The target is Cas2 from a Candidatus Competibacteraceae bacterium, a CRISPR-associated protein annotated as an endoribonuclease. Cas2 proteins work with Cas1 when bacteria store fragments of invading DNA.

Target sequence, possibly one domain of the protein: MRRLWAVCYDIVDDGRRRHVANTLEDHGERVQESVFECYLDAAMLAELRSRLVDLIDIHEDTVRWYPLCSWCTKRVVWAGSVGGTDDPPYFIV

The site combines a helix, running from Ala46 to Asp54, with a neighboring strand, Thr62 to Tyr66. Val53, Ile56, Ile58 and Val63 offer greasy surface, Trp65 and Tyr66 add aromatic rings, and Arg49 and Asp54 bring opposite charges.

The binder is a nanobody, a single antibody domain that reaches its target through three loops, CDR1 to CDR3. Its residues are numbered sequentially along the chain.

Starting binder sequence: QVQLVESGGGLVQPGGSLRLSCAASGIGFIPDLMGWYRQAPGKQRELVARSLSSGSIKYADSVKGRFTISRDNDKSTVYLQMNSLKPEDTAVYYCNIVYFNLRTLSLEASWGQGTQVTVSS

This is the structural model for those sequences.
Amino acid sequence: MRRLWAVCYDIVDDGRRRHVANTLEDHGERVQESVFECYLDAAMLAELRSRLVDLIDIHEDTVRWYPLCSWCTKRVVWAGSVGGTDDPPYFIV
Amino acid sequence: QVQLVESGGGLVQPGGSLRLSCAASGIGFIPDLMGWYRQAPGKQRELVARSLSSGSIKYADSVKGRFTISRDNDKSTVYLQMNSLKPEDTAVYYCNIVYFNLRTLSLEASWGQGTQVTVSS
């Protein structure tokens, strides 16, 4: 069962940050500078985590995964802040 | 809350073998990375070997061909078989895991307390 995930990162090094972003582009869409939205099932999420764990510096960098429920996904458009109504870049709980 | 228990270290003669093991508890699922680092006196901690949950394995050049990492996901345990040991392998060996914490929604690292390996004639 695929679910929408917001994957947010804070990567200190420019090189590592580029590699993380490139990896996330294989799995989803960039919606903010450091935020991607990815449709992932459990296996895809595990695979994505496996790729990212090798790219980041766990002492300096952070990556967070926020699952969006189906109700939350529908409401994101309604609570969107500006301009875009189709795929808002943030998560409401 | 994650606990790592390392074992298998000790004193061994050059050319000898040791098998390190590290059991992880308190995580509830398969860690994304399990691995071994080492730190010799006066040096920085360095990677020895790591195994990703994907099956990808990486070794430091200095141990390639002599050391073998393996993991048992059912027991959440990682092993390091060290063959053809040299005095330069003398160090404290640390178990390391990286796992996804569902409570914080982030990747987190945990380290063992270390086990001494001494290779001396």

Structures and outcomes alike are computed, not measured: each verdict reflects how a structure prediction model scores that variant's interface.

### Variant 1: Ser53 and three CDR3 positions

**Problem:** Four substitutions go into the starting design: p.Ser53Arg in CDR2, and p.Thr104Leu, p.Leu105Phe and p.Leu107Gly in CDR3. Ser53 only grazes the target's Ser50. Thr104 hydrogen bonds to Arg64 through its backbone, Leu105 pairs backbone to backbone with Trp65 and rests on Tyr66, and Leu107 sits against Val53. How would you describe the impact of the four together on binding?

**Solution:** Negative, most likely. The starting design remains the best design so far. The model settles on no reliable placement for this variant, so its new contacts can't be read. Glycine's lack of a side chain at 107 may contribute, but the four changes can't be separated.

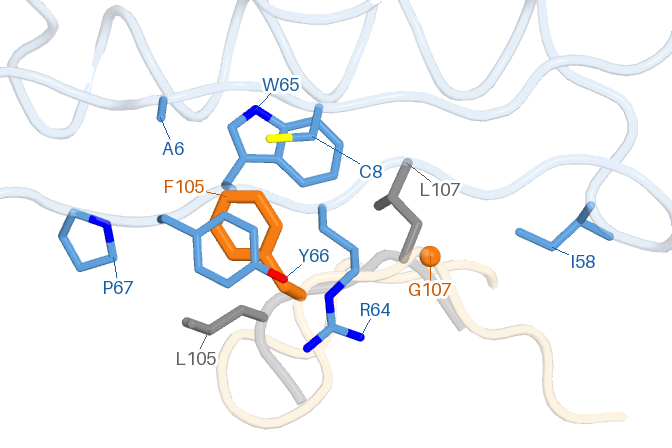
Close-up of p.Leu105Phe and p.Leu107Gly, laid onto the earlier design's pose, near the target's Ile58, Arg64, Trp65 and Tyr66, with the old side chains in gray, the new ones in orange and the target in blue. Each close-up shows one of several predicted models, with close polar atoms joined by dashes; only those that persist from model to model count as bonds in the text.

### Variant 2: Val98 and Phe100

**Problem:** Two CDR3 substitutions are made in the starting design, p.Val98Ile and p.Phe100Ser. Val98 lies against the target's Val53, while Phe100 covers Arg49 and Trp65. Is it true that the pair would leave binding to the target unaffected?

**Solution:** No, binding would drop, according to the prediction. The starting design stays in place. Again the pose is too uncertain to yield contacts. Serine is small and polar, so losing Phe100's broad surface is a plausible cause, though this variant alone can't separate the two changes.

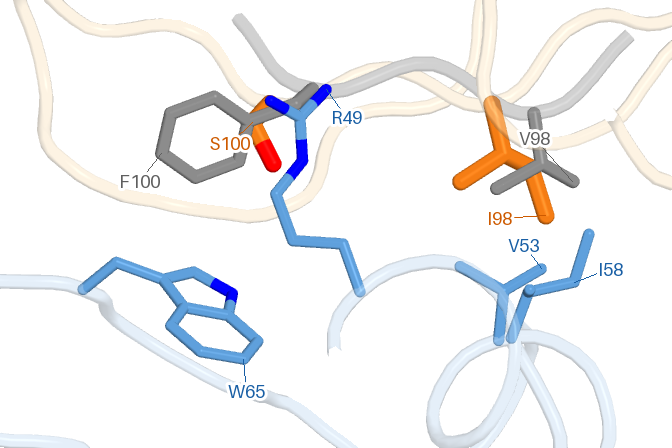
Close-up of p.Val98Ile and p.Phe100Ser with the target's Arg49, Val53, Ile58 and Trp65.

### Variant 3: Phe100 alone

**Problem:** The starting design now receives one substitution, p.Phe100Met, at the CDR3 residue that covers the target's Arg49 and Trp65. If it isn't too much trouble, could you let me know whether it is likely to hurt the interaction with the target?

**Solution:** No, the interaction probably stays the same, and the starting design is kept. Met100 touches the same two residues, Arg49 and Trp65. Methionine is also large and hydrophobic, which may be why it stands in for the aromatic ring.

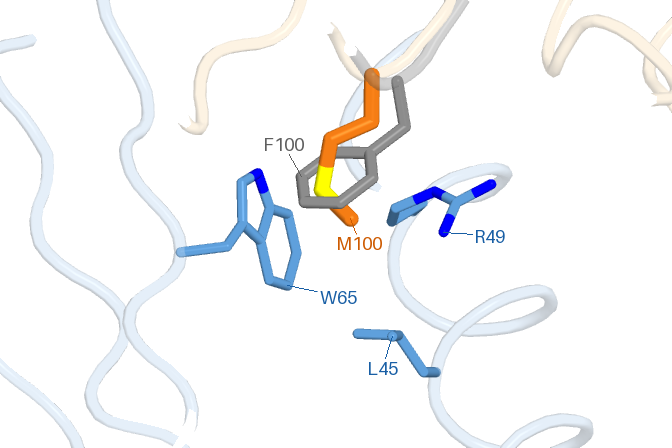
Close-up of p.Phe100Met with the target's Leu45, Arg49 and Trp65.

### Variant 4: Phe100 and Leu107

**Problem:** Here p.Phe100Met returns to the starting design, joined by p.Leu107Phe. Phe100 covers Arg49 and Trp65, and Leu107 touches only Val53 on the target. Following both substitutions, how does the binder compare with the best design so far in its binding to the target?

**Solution:** It is predicted to bind better than the reference, and it becomes the best design so far. Met100 keeps its contacts. Phe107 now reaches Arg49, Leu52, Val53, Ile56, Val63 and Trp65, and its backbone pairs with that of Val63. Since p.Phe100Met alone changed little, the gain probably comes from adding Phe107, whose larger ring can fill more of this greasy surface.

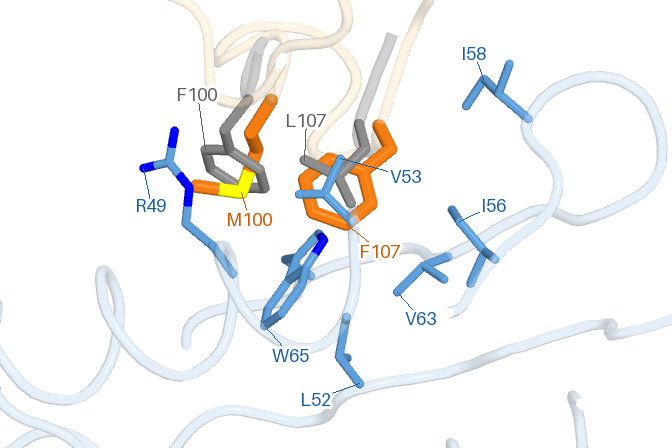
Close-up of p.Leu107Phe and p.Phe100Met with the target's Arg49, Leu52, Val53, Ile56, Val63 and Trp65.

### Variant 5: Asp32, Val98, Met100 and Phe107

**Problem:** Four substitutions enter the best design so far: p.Asp32Glu in CDR1, and p.Val98Ile, p.Met100Tyr and p.Phe107Leu in CDR3. Asp32 forms a salt bridge with the target's Arg49 and also touches Val53. Val98 meets Val53, Met100 covers Arg49 and Trp65, and Phe107 spans the greasy patch while pairing with Val63's backbone. Would the set be a gain or a loss for binding to the target?

**Solution:** A loss, and a large one by the model's estimate. The best design so far is unchanged. No dependable pose emerges to show new contacts. Giving up Phe107's ring may be part of the cost, but the other three changes share the blame until tested apart.

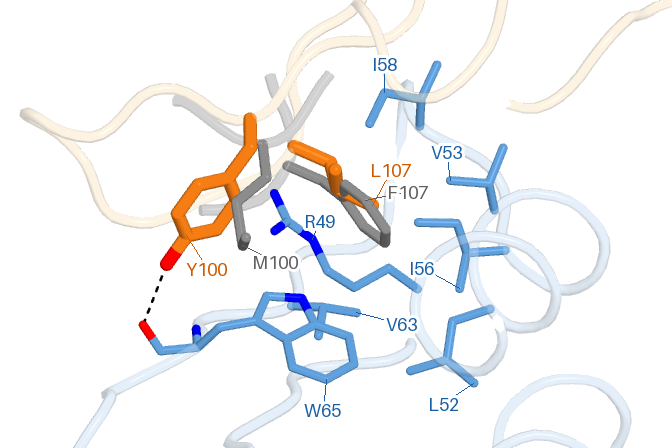
Close-up of p.Phe107Leu and p.Met100Tyr with the target's Arg49, Leu52, Val53, Ile56, Val63 and Trp65.

### Variant 6: Thr104

**Problem:** One substitution, p.Thr104Pro, is made in CDR3 of the best design so far. Thr104 hydrogen bonds to the target's Arg64 through its backbone, not its side chain. Tell me plainly whether p.Thr104Pro helps or harms the binder's binding.

**Solution:** Harms, and severely, the model predicts. The substitution is dropped. The predicted pose is no longer trustworthy, so the fate of the Arg64 bond is unclear. Proline stiffens the backbone and limits its hydrogen bonding, a likely problem where the backbone itself makes the contact.

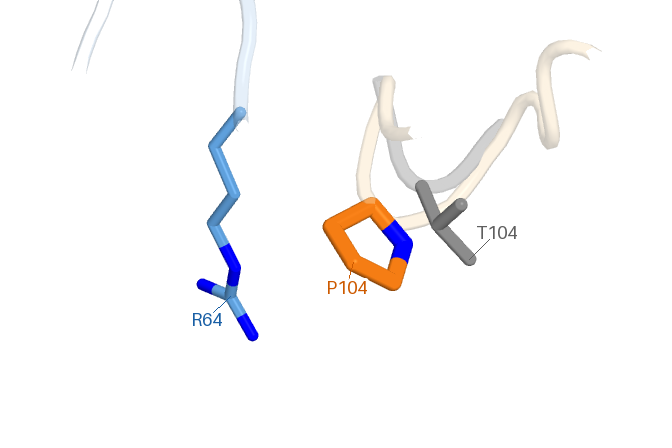
Close-up of p.Thr104Pro with the target's Arg64.

### Variant 7: Arg50 and Ala109

**Problem:** The best design so far takes p.Arg50Lys in CDR2 and p.Ala109Phe in CDR3. Arg50 forms a salt bridge with the target's Asp54, and Ala109 rests on Ile58. How would you describe the impact of the pair on binding?

**Solution:** Negative, most likely, so neither substitution is carried forward. Yet the listed contacts survive: Lys50 keeps the salt bridge with Asp54, and Phe109 still meets Ile58. The contacts don't explain the drop. Phenylalanine is much bulkier than alanine and may crowd its surroundings, but the pair leaves that open.

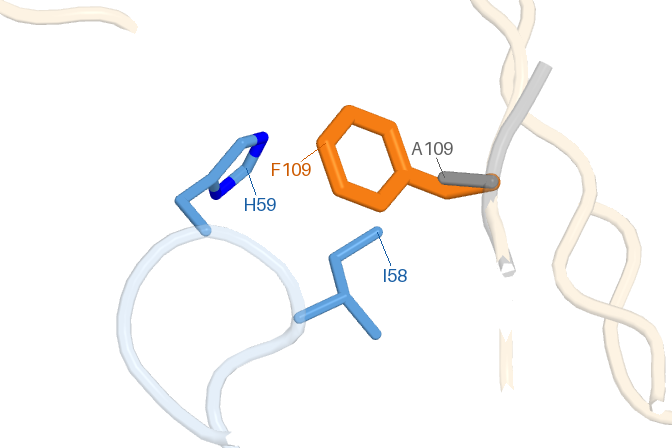
Close-up of p.Ala109Phe with the target's Ile58 and His59.

### Variant 8: Leu52

**Problem:** A single CDR2 substitution, p.Leu52Ile, goes into the best design so far. Leu52 lies against the target's Asp54. Is it true that p.Leu52Ile would leave binding to the target unaffected?

**Solution:** Yes, essentially unaffected in the prediction, and Leu52 is retained. Ile52 touches Ser50 and Val53 as well as Asp54, but these extra contacts bring no clear benefit. The two side chains are similar in size and greasiness, which fits the flat result.

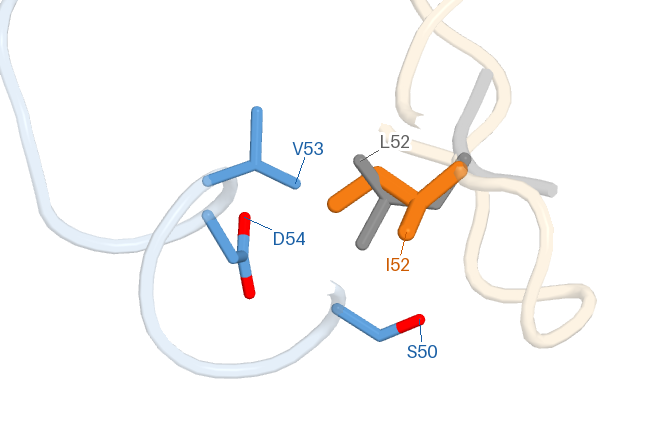
Close-up of p.Leu52Ile with the target's Ser50, Val53 and Asp54.

### Variant 9: Asp32 alone

**Problem:** In CDR1 of the best design so far, p.Asp32Glu lengthens an acidic side chain. Asp32 forms a salt bridge with the target's Arg49 and touches Val53. If it isn't too much trouble, could you let me know whether p.Asp32Glu is likely to hurt the interaction with the target?

**Solution:** Yes, it likely hurts it, and Asp32 stays. Glu32 keeps the salt bridge and both contacts, so the contact pattern gives no explanation. The charge is unchanged, which leaves the extra length as the likeliest culprit, perhaps through a poorer fit.

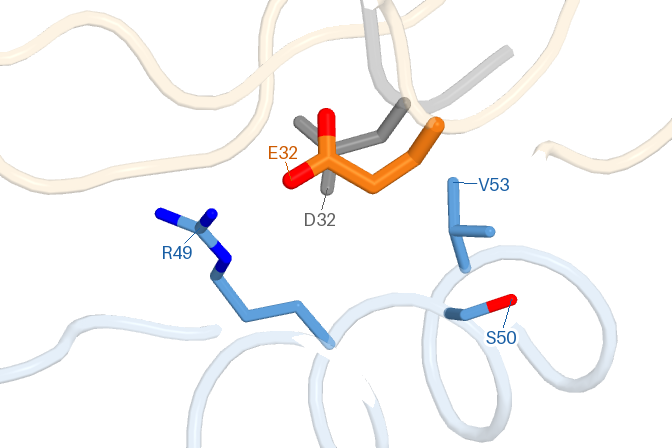
Close-up of p.Asp32Glu with the target's Arg49, Ser50 and Val53.

### Variant 10: Thr104 and Phe107

**Problem:** Two CDR3 substitutions, p.Thr104Ile and p.Phe107Leu, are made in the best design so far. Thr104 holds Arg64 through its backbone, and Phe107 covers the target's greasy patch while pairing with Val63's backbone. Following both, how does the binder compare with the best design so far in its binding to the target?

**Solution:** It is predicted to bind far worse than the reference, which therefore stands. The model offers no firm pose from which to read contacts. Leucine's smaller surface at 107 probably contributes, while the share owed to Ile104 is unknown.

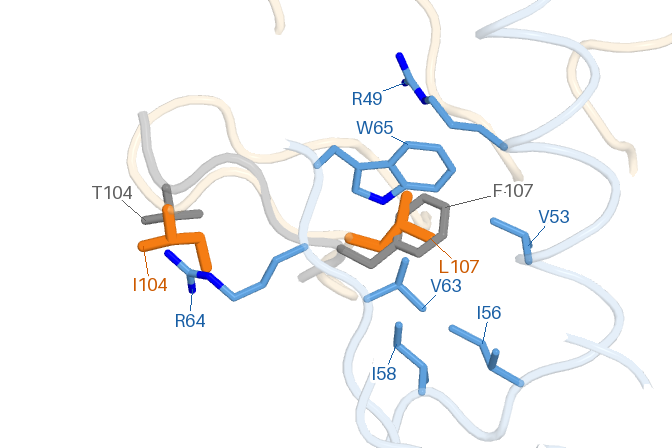
Close-up of p.Phe107Leu and p.Thr104Ile with the target's Arg49, Val53, Ile56, Val63, Arg64 and Trp65.

### Variant 11: Ser106

**Problem:** The best design so far receives p.Ser106His in CDR3. Ser106 has only slight contact with the target's Val63 and Arg64. Would p.Ser106His be a gain or a loss for binding to the target?

**Solution:** A loss, in the model's view, and Ser106 is kept. His106 actually makes fuller contact with Arg64, so contacts alone don't account for the result. The larger ring may fit poorly between the key residues on either side of it.

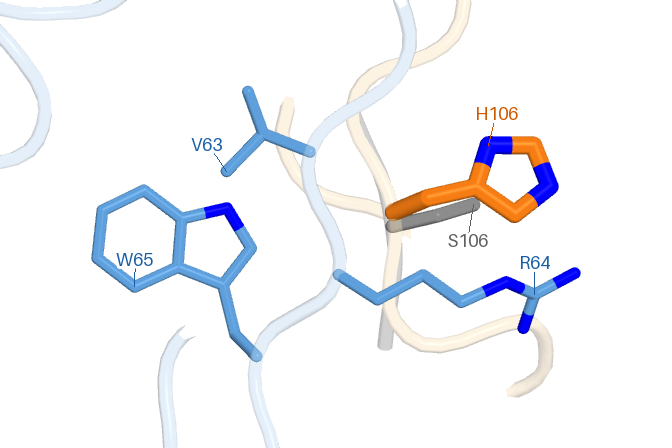
Close-up of p.Ser106His with the target's Val63, Arg64 and Trp65.

### Variant 12: Arg50 alone

**Problem:** Now p.Arg50Lys is made by itself in the best design so far. Arg50, in CDR2, forms a salt bridge with the target's Asp54. Tell me plainly whether p.Arg50Lys helps or harms the binder's binding.

**Solution:** Neither, really, by this prediction, and Arg50 remains. Lys50 keeps the salt bridge, and its side chain also hydrogen bonds to Asp54's backbone. Both residues are positively charged, which suits an acidic partner. The result also suggests that p.Ala109Phe caused most of the earlier drop when these two were paired.

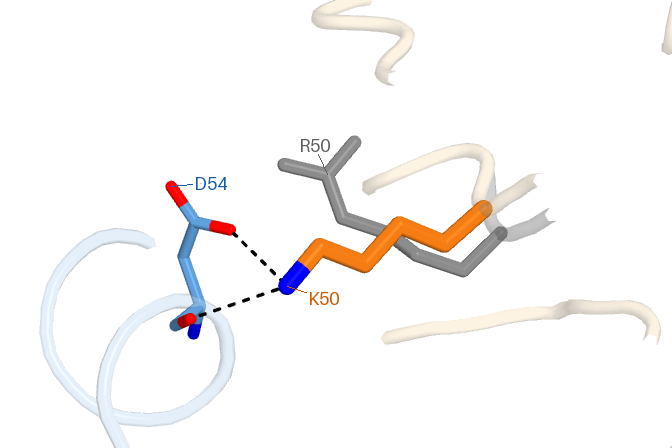
Close-up of p.Arg50Lys with the target's Asp54.

### Variant 13: Val98 alone

**Problem:** The single substitution p.Val98Ile goes into CDR3 of the best design so far. Val98 touches the target's Val53. How would you describe its impact on binding?

**Solution:** Positive, most likely, and the variant becomes the best design so far. Ile98 still meets Val53 and now reaches Ile58 too. Its slightly larger hydrophobic side chain probably covers more of the greasy surface.

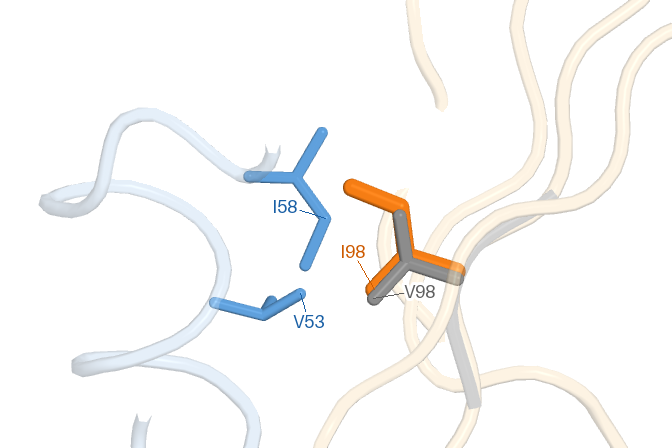
Close-up of p.Val98Ile with the target's Val53 and Ile58.

### Variant 14: Leu102

**Problem:** With Ile98 in place, p.Leu102Ser is made in CDR3. Leu102 has no lasting contact with the target. Is it true that p.Leu102Ser would leave binding to the target unaffected?

**Solution:** No, binding would rise, the model predicts, and Ser102 joins the best design so far. Ser102 makes no steady contact either, so the interface doesn't explain the gain. One possibility is that a polar residue suits an exposed loop better than a greasy one.

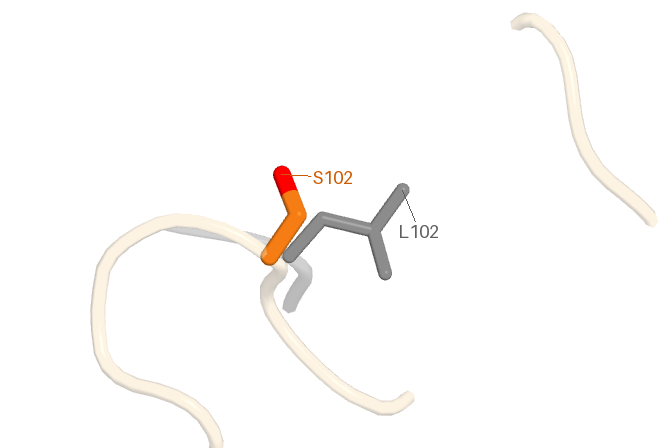
Close-up of p.Leu102Ser, with no target residue close enough to be drawn.

### Variant 15: Leu52, Ser54, Asn101 and Ala109

**Problem:** Four substitutions join the best design so far: p.Leu52Thr and p.Ser54Gly in CDR2, and p.Asn101Asp and p.Ala109Ile in CDR3. Leu52 rests on the target's Asp54, Ser54 hydrogen bonds to Ser50, Asn101 has no steady contact, and Ala109 meets Ile58. If it isn't too much trouble, could you let me know whether the set is likely to hurt the interaction with the target?

**Solution:** No, it should actually help, so all four are carried forward. Thr52 and Ile109 keep their predecessors' contacts, Asp101 still has none, and Gly54 retains only a faint touch on Ser50. Elsewhere, the binder's Ser56 gains a hydrogen bond to Asp54, while its Trp111 loses contact with His59. That new polar bond may help, but no single substitution can claim the gain.

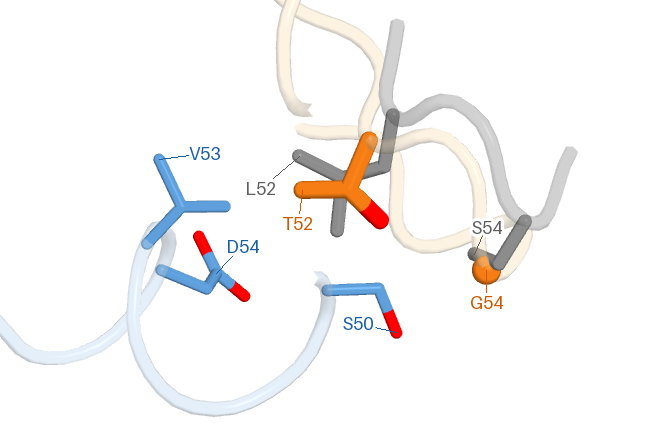
Close-up of p.Leu52Thr and p.Ser54Gly with the target's Ser50, Val53 and Asp54.

### Variant 16: Ile98

**Problem:** In CDR3 of the best design so far, p.Ile98Gln replaces the residue that touches the target's Val53 and Ile58. Following p.Ile98Gln, how does the binder compare with the best design so far in its binding to the target?

**Solution:** It is predicted to bind far worse than the reference, so Ile98 stays. No reliable pose is available for the new side chain. Glutamine is polar, a likely mismatch for two greasy neighbors.

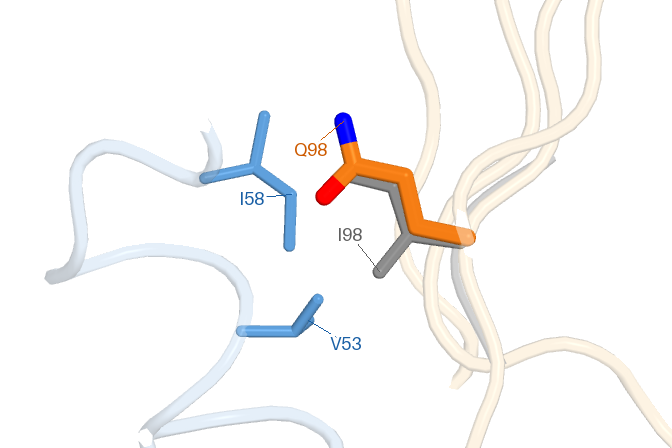
Close-up of p.Ile98Gln, laid onto the earlier design's pose, with the target's Val53 and Ile58.

### The final design

The overall best is the design from Variant 15, predicted to bind far better than the starting one. It carries p.Leu52Thr, p.Ser54Gly, p.Val98Ile, p.Phe100Met, p.Asn101Asp, p.Leu102Ser, p.Leu107Phe and p.Ala109Ile.

Final binder sequence: QVQLVESGGGLVQPGGSLRLSCAASGIGFIPDLMGWYRQAPGKQRELVARSTSGGSIKYADSVKGRFTISRDNDKSTVYLQMNSLKPEDTAVYYCNIIYMDSRTLSFEISWGQGTQVTVSS

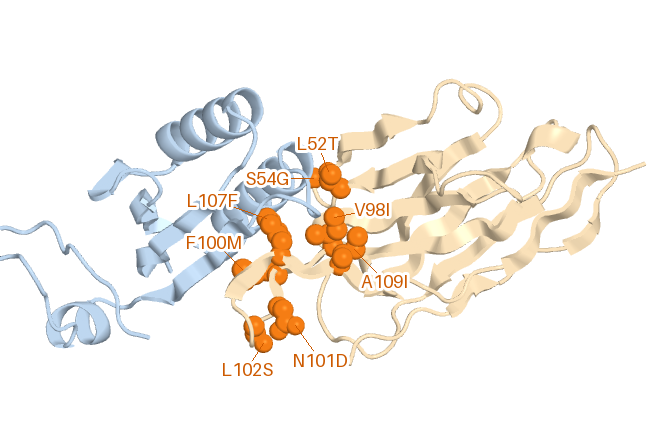
The whole final complex, with the target in pale blue, the binder in pale orange and the side chains that differ from the start as orange spheres.

### What this target wants from a binder

The predictions favor a greasy CDR3 center framed by charges. Position 107 wants a large aromatic: Phe107 covers the patch from Leu52 to Trp65, and the variants that shrink it all fall, though always alongside other changes. Position 98 wants a branched hydrophobic side chain, with isoleucine ahead of valine and glutamine strongly disfavored. Position 100 accepts phenylalanine or methionine over Arg49 and Trp65, while serine and tyrosine appear only in losing combinations.

At 104 the backbone does the work, so proline is best avoided; leucine and isoleucine remain doubtful, tested only in company. Leu105 also pairs through its backbone, with Trp65, and its one replacement came in a losing group. Serine looks better than histidine at 106.

Around the edge, Asp32 suits Arg49 better than the longer glutamate does, and either arginine or lysine at 50 can answer Asp54. Position 52 is tolerant. Position 109 accepts alanine, and isoleucine within a winning set, but phenylalanine is probably too bulky. Finally, residues that never touch the target still matter: serine is favored over leucine at 102, for reasons the contacts don't show.